The target is a DUF1934 domain-containing protein from Eubacteriales.

Target sequence: MTEKQTDTRDVVLEIVGTQRLNGDSDKIELTTVGTLQTEPETLVFRYTEQQEPPEEPIYVQVRLRRDQTEAEILRTGAYGSCLTIARGQRNLCRYGTPYGDVLMGIYGKAVEIQENAADGRVQLRYEIDINGTLASKNQLKIDYRITGSQGE

Starting binder: MRRRRGGQRRRIRFSPNMERRLRELAREMAAAGPEELARLRRQLSVILALLADVVSPREIVRIVEDLVEELRQ

Predicted structure:
């Protein structure tokens, strides 16, 4: 077995979610900082959603398979969740909120990865249903840029 | 103890349509009695679920509840 090669870099993340249904469209944008862990078969983004003390932070992982078949968005902390986006498959997600859980079906349409030396882009497309009724067609775009210059 | 650092490092922005939806919901919540408030919170939970890929439910709830508090004065 060859040695695993894992590299972790600091990144600035620009995350854009688009939700569409029946001609309506919504967008939410998040700019934050985090890390990109590069593994032989996966990319793992990590960032923290800070809370006001005494509340615990919420830790986010976005894990993508390099073969572009699957991505996972995992939140841990007070209200954890795990969204699995797998091409051509429907996965259930029990999404916790302060007002109760929402059970949704996540039907993966696409997982796309474009990596460059100092930046990159990943895009996820999927559909959300609630009790079998289509609730939203989602696209998540993550643009990242590696920070920290060696020549500076 | 202390609040998180300033929003310069972390920033959330909503489209005008989503801002309108959240503000309208907050207005209804500010005027609601207990039974209607419970219904509106369930409605908000669905919106939170549709945004699960970008933000945690905690952050959106805080934004909406701050708006509700402001409207109640």
């Amino acid at each position: 077995m060859t040695e695993k090669q894992t590299d972790t870099r600091d990144v600035v993340l620009e995350i854009v979610g688009t939700q569409r249904l029946n001609g309506d469209s919504d967008k939410i944008e998040l700019t934050t900082v985090g890390t990109l862990q590069t593994e032989p078969e996966t990319l793992v983004f990590r960032y923290t959603e800070q809370q006001e003390p005494p509340e615990e932070p919420i830790y986010v992982q976005v894990r993508l398979r390099r073969d572009q078949t699957e991505a996972e968005i995992l939140r841990t902390g007070a209200y954890g969740s795990c969204l699995t986006i797998a091409r051509g498959q429907r996965n259930l997600c029990r999404y916790g909120t302060p007002y109760g859980d929402v059970l949704m079906g996540i039907y993966g349409k696409a997982v796309e990865i474009q990596e460059n030396a100092a930046d990159g882009r990943v895009q996820l497309r999927y559909e959300i249903d609630i009790n079998g009724t289509l609730a939203s067609k989602n696209q998540l775009k993550i643009d990242y840029r590696i920070t920290g210059s060696q020549g500076e | 103890m202390r609040r998180r650092r300033g929003g310069q490092r972390r920033r959330i922005r909503f489209s005008p349509n989503m801002e309108r939806r959240l503000r309208e919901l907050a207005r209804e919540m500010a005027a609601a009695g207990p039974e209607e408030l419970a219904r509106l919170r369930r409605q908000l939970s669905v919106i939170l679920a549709l945004l699960a890929d970008v933000v945690s439910p905690r952050e959106i709830v805080r934004i909406v509840e701050d708006l509700v508090e402001e409207l109640r004065q």

All structures and binding effects described here were predicted by computer, not measured in a lab.

## Mutant 1: positions 13 and 55

Asparagine in place of the binder's Arg13 and lysine in place of Val55 left predicted affinity about the same. Strand residue 13 switched its backbone pairing from the target's Glu29 to Lys27 as the binder shifted. Loop residue 55 traded packing against target Ile28 for a backbone hydrogen bond to Arg75. The starting binder remained the working design.

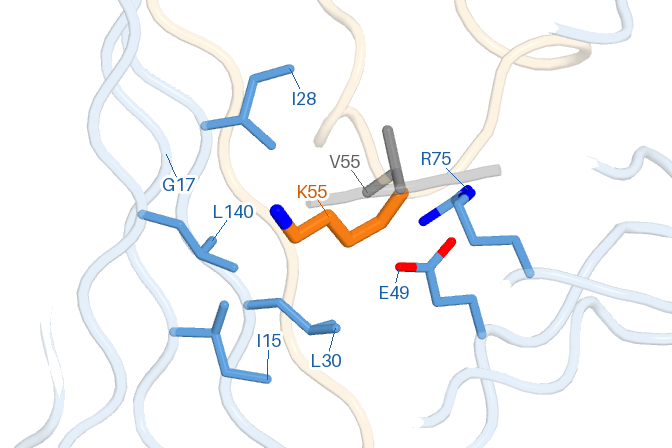
Lysine in place of Val55 near target Ile28 and Arg75, with the old side chain gray, the new one orange and target residues blue. These views use one predicted model apiece and draw its polar contacts as dashes; the text goes by what most predictions agree on, which may be fewer bonds.

## Mutant 2: positions 48 and 50

With tyrosine in place of Leu48 and isoleucine in place of Leu50, both in the second helix, the mutant ranked worse. Tyr48 extended leucine's contact with target Thr97 to Pro98 and Tyr99, while Ile50 left Ile128 for Gln19 and Ala135. The binder's strand also lost backbone pairing, so the added bulk may have disturbed the wider fit.

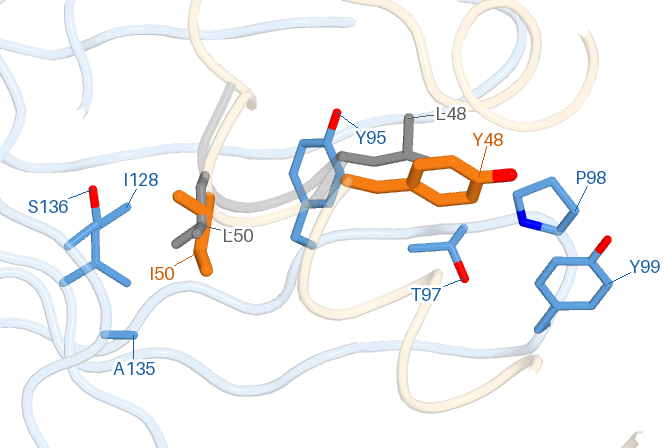
Tyrosine in place of Leu48 and isoleucine in place of Leu50, with target Thr97, Tyr99, Ile128 and Ala135.

## Mutant 3: position 50

Lysine in place of Leu50, on its own, had a positive predicted effect. Leucine had packed against target Ile128 and Ser136. Lysine gave up Ile128 but lay along Ala135 and Ser136, hydrogen-bonded to the Ala135 backbone and kept its own backbone bond to Asn138. A flexible chain with a polar tip apparently suited this strand. This became the working design.

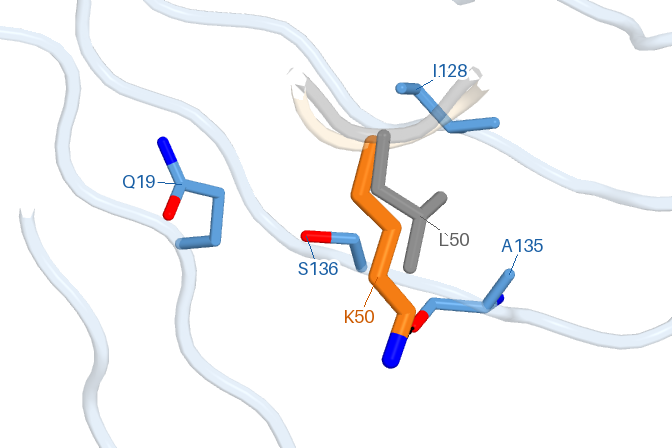
Lysine in place of Leu50, with target Ile128, Ala135 and Ser136.

## Mutant 4: position 21

Glutamate in place of Arg21, in the first helix, lowered predicted affinity. Arginine had formed a salt bridge with target Asp26, whereas glutamate found no lasting partner, and the binder's strand lost its pairing with Glu29 and Thr31. Repulsion between the two acids was a plausible cause.

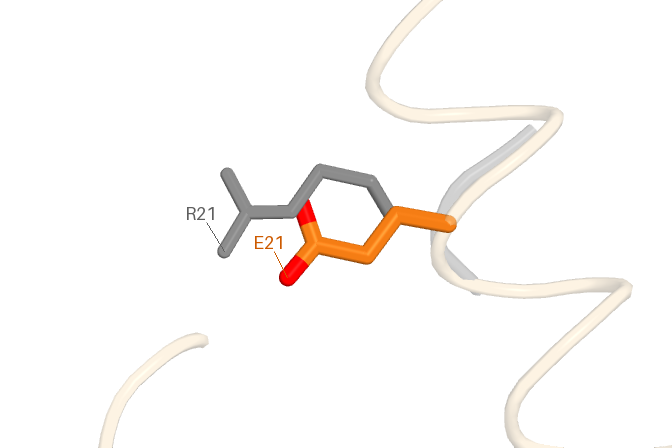
Glutamate in place of Arg21, with the old binder overlaid on the new pose and no target residue near enough to draw.

## Mutant 5: positions 5 and 48

Leucine in place of Arg5 and alanine in place of Leu48 ranked better. In the N-terminal loop, Leu5 grazed target Gln50, where arginine had made no stable contact. Ala48 gave up leucine's contacts with target Tyr95 and Thr97, while its neighbors Ser45 and Ala49 regained packing against Thr97 and Val102, respectively. A smaller side chain may have let the helix settle, though neither substitution was tested alone. Both were kept.

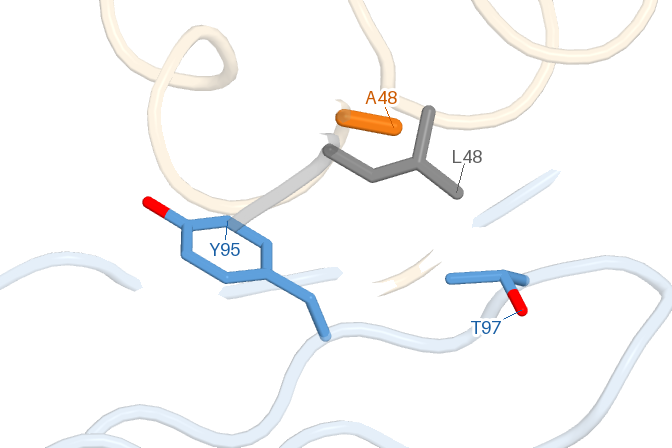
Alanine in place of Leu48, with target Tyr95 and Thr97.

## Mutant 6: position 12

The predicted effect of asparagine in place of Ile12 was negative. Isoleucine had packed from the binder's strand against target Ile28; asparagine only brushed Lys27 and Ile28, and the flanking residues lost their backbone bonds to Glu29 and Thr31. A hydrophobic, beta-branched side chain probably helped hold the strand in register.

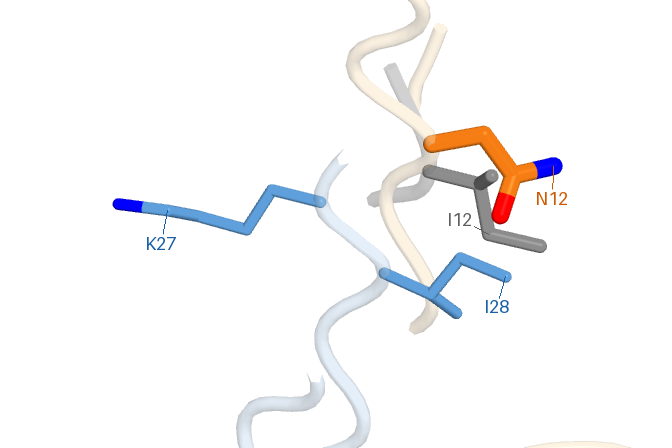
Asparagine in place of Ile12 near target Lys27 and Ile28, with the old binder overlaid on the new pose.

## Mutant 7: positions 10 and 18

Aspartate in place of Arg10 and arginine in place of Met18 made little difference to the ranking. Loop residue 10 left target Leu30 and Glu49 to hydrogen-bond with Thr32. In the first helix, Arg18 kept methionine's contacts with target Asp26, adding a salt bridge to it and a hydrogen bond to Gln19. Gains and losses may have canceled, and neither substitution was kept.

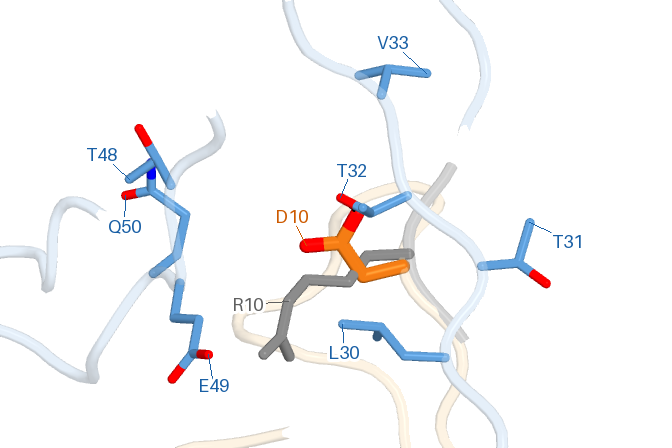
Aspartate in place of Arg10, with target Leu30, Thr32 and Glu49.

## Mutant 8: positions 9 and 58

Predicted affinity was higher with glutamine in place of Arg9 and tyrosine in place of Arg58. Loop residue 9 went from packing against target Val33 to skimming Thr31 through Val33. In the third helix, residue 58 lost its salt bridge to target Glu55 and hydrogen bond to Tyr79, but the ring packed against Tyr79, Gly96, Thr97 and Pro98. Aromatic rings suit such flat, proline-containing surfaces, although the credit could not be separated. Both substitutions entered the working design.

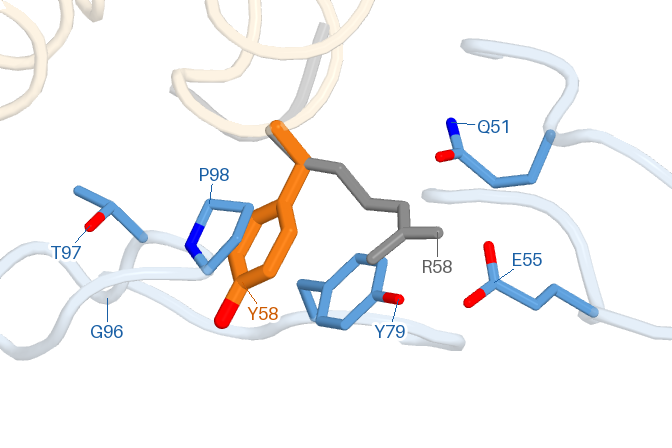
Tyrosine in place of Arg58, with target Glu55, Tyr79, Gly96, Thr97 and Pro98.

## Mutant 9: positions 10 and 52

Tyrosine in place of Arg10 and lysine in place of Ala52 ranked far worse. Tyr10 still packed against target Leu30 and Glu49 but could not retain the salt bridge arginine now made with Glu49. In the second helix, Lys52 kept alanine's contacts with target Arg75 and Tyr95. Its bulk and charge near Arg75 may have hurt, but the contacts did not explain so large a drop.

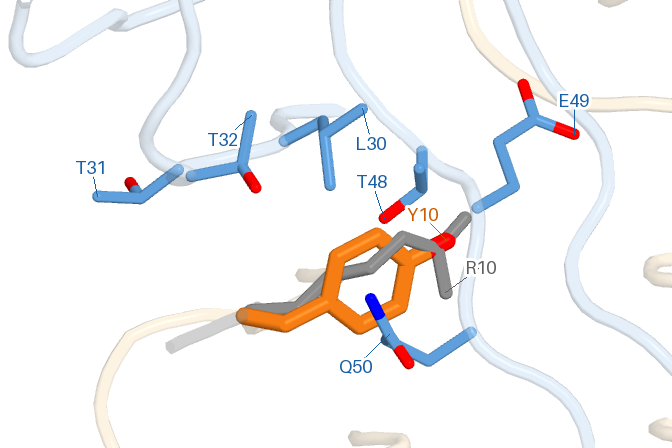
Tyrosine in place of Arg10, with target Leu30, Glu49 and Gln50.

## Mutant 10: positions 50 and 58

Arginine in place of Lys50 and histidine in place of Tyr58 gave lower predicted affinity. Arg50 preserved the hydrogen bonds to target Ala135 and Asn138 but stopped packing against Ser136, and the smaller His58 ring no longer touched Gly96. Either loss of surface could have been responsible.

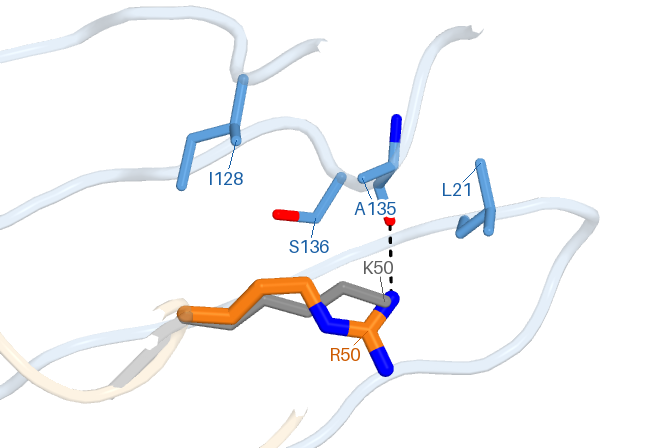
Arginine in place of Lys50, with target Ala135 and Ser136.

## Mutant 11: positions 2 and 41

Lysine in place of Arg2 and glutamate in place of Arg41 were neutral in predicted effect. Loop residue 2 had no steady target contact in either form. Residue 41, in the second helix, packed against target Tyr99 despite the charge reversal. The working design stayed as it was.

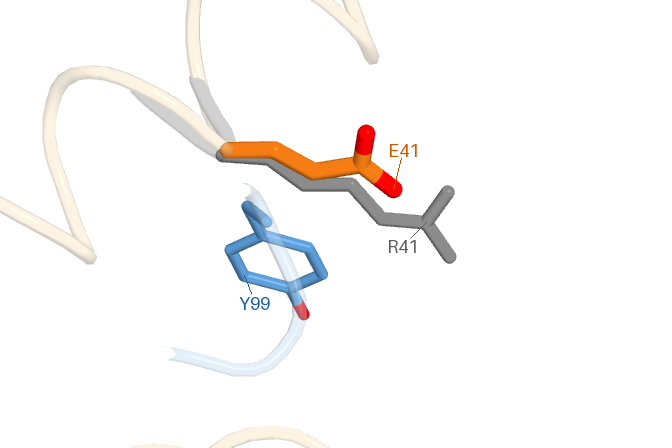
Glutamate in place of Arg41, beside target Tyr99.

## Mutant 12: position 41

Lysine in place of Arg41 ranked about level with the working design and was not kept. Like arginine and glutamate, it rested against target Tyr99, suggesting that this contact used the side chain's carbon atoms and was indifferent to charge.

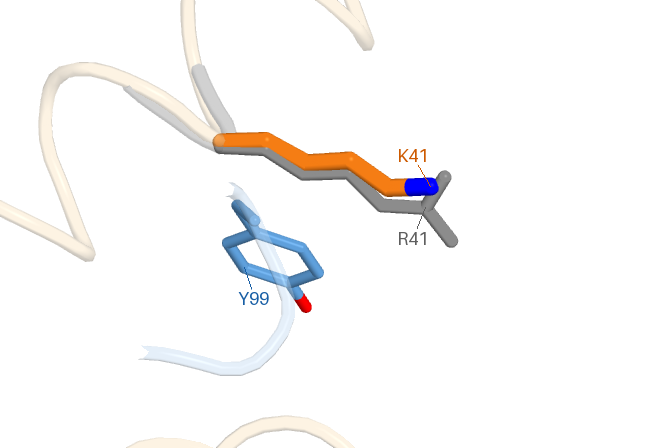
Lysine in place of Arg41, beside target Tyr99.

## Mutant 13: positions 10 and 56

Tyrosine in place of both Arg10 and Ser56 had a strongly negative predicted effect. Tyr10 kept target Leu30 but lost Glu49. In the loop before the third helix, Tyr56 replaced serine's backbone bond to Glu49 with packing against Glu49 and Ile58. The binder moved and its strand lost pairing with Glu29 and Thr31, perhaps because the rings were too large to fit.

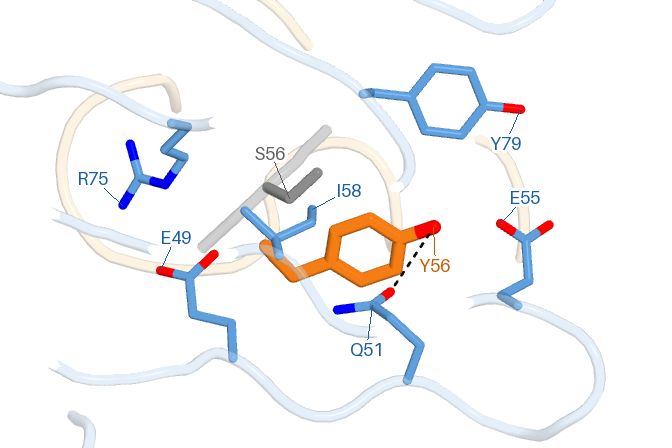
Tyrosine in place of Ser56, with target Glu49 and Ile58.

## Mutant 14: positions 10 and 54

With phenylalanine in place of Arg10 and lysine in place of Val54, predicted affinity fell sharply. Phe10 touched target Ile28 and Leu30 but lost Glu49. Val54, ending the second helix, had nestled against target Ile15, Ile28 and Leu30; lysine lay against Gly17, Ile28 and Leu140 in a shifted complex. Burying a charge there was probably costly, though Phe10 may have shared the blame.

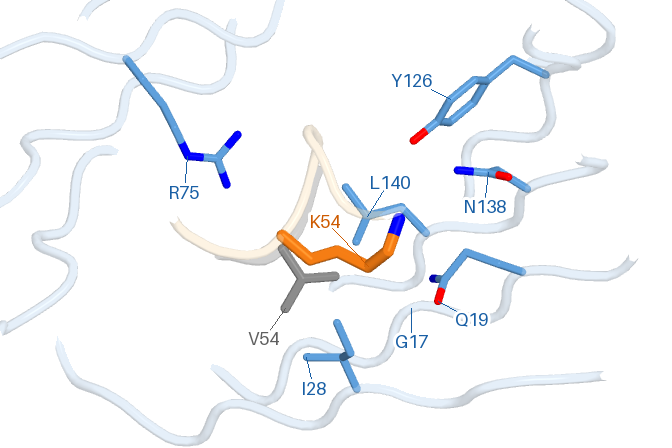
Lysine in place of Val54, with target Gly17, Ile28 and Leu140.

## Mutant 15: position 21

Asparagine in place of Arg21 left the ranking essentially unchanged and was not adopted. The salt bridge to target Asp26 gave way to a faint contact. That bridge therefore seemed dispensable, and glutamate's earlier penalty more likely came from its negative charge.

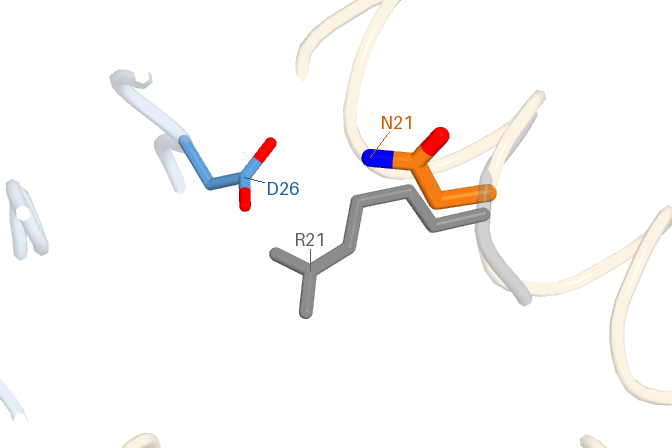
Asparagine in place of Arg21, near target Asp26.

## Mutant 16: positions 21 and 50

Tyrosine in place of Arg21 and leucine in place of Lys50 ranked much worse. Tyr21 lost target Asp26 and found no other partner. Leu50 packed against target Leu21, Ile128 and Ala135 but lacked lysine's hydrogen bond to the Ala135 backbone, and the binder shifted. This fitted the earlier preference for lysine, though the tyrosine may have added to the loss.

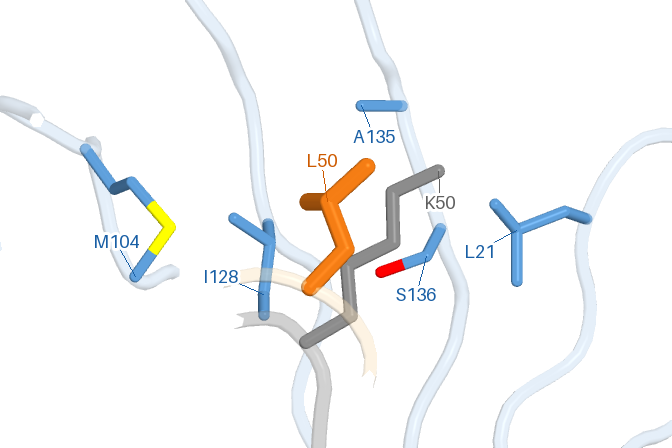
Leucine in place of Lys50, with target Leu21, Ile128 and Ala135.

## The resulting design

The best design was mutant 8, carrying Leu5, Gln9, Ala48, Lys50 and Tyr58. It ranked far better than the start, with a confidently predicted interface.

Final sequence: MRRRLGGQQRRIRFSPNMERRLRELAREMAAAGPEELARLRRQLSVIAAKLADVVSPYEIVRIVEDLVEELRQ

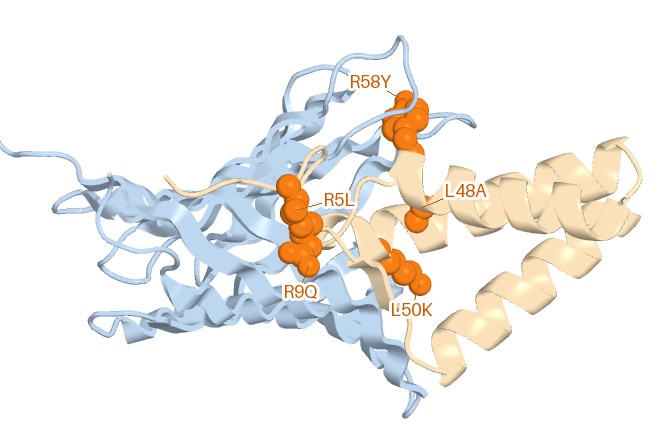
The final complex, with the target pale blue, the binder pale orange and the substituted side chains as orange spheres.

## What the target wants

The predictions favored a binder strand paired along target Lys27 to Thr31, with hydrophobic Ile12 against Ile28. In the binder's second helix, Lys50 reaching the target's Ala135 backbone was the only gain traced to a single substitution. Asp53 bonded to target Tyr126 and Asn138, but was never varied.

Paired substitutions suggested a small residue at binder position 48, a compact hydrophobic one at 54, and tyrosine at 58 against target Tyr79 and Gly96 to Pro98. Position 41 accepted either charge, and position 21 accepted arginine or asparagine.

The predictions disfavored asparagine at binder position 12 and an acid at 21 facing target Asp26. Aromatics at 10, lysine at 52 or 54, and tyrosine at 21 or 56 all accompanied large predicted losses, although none was tested alone.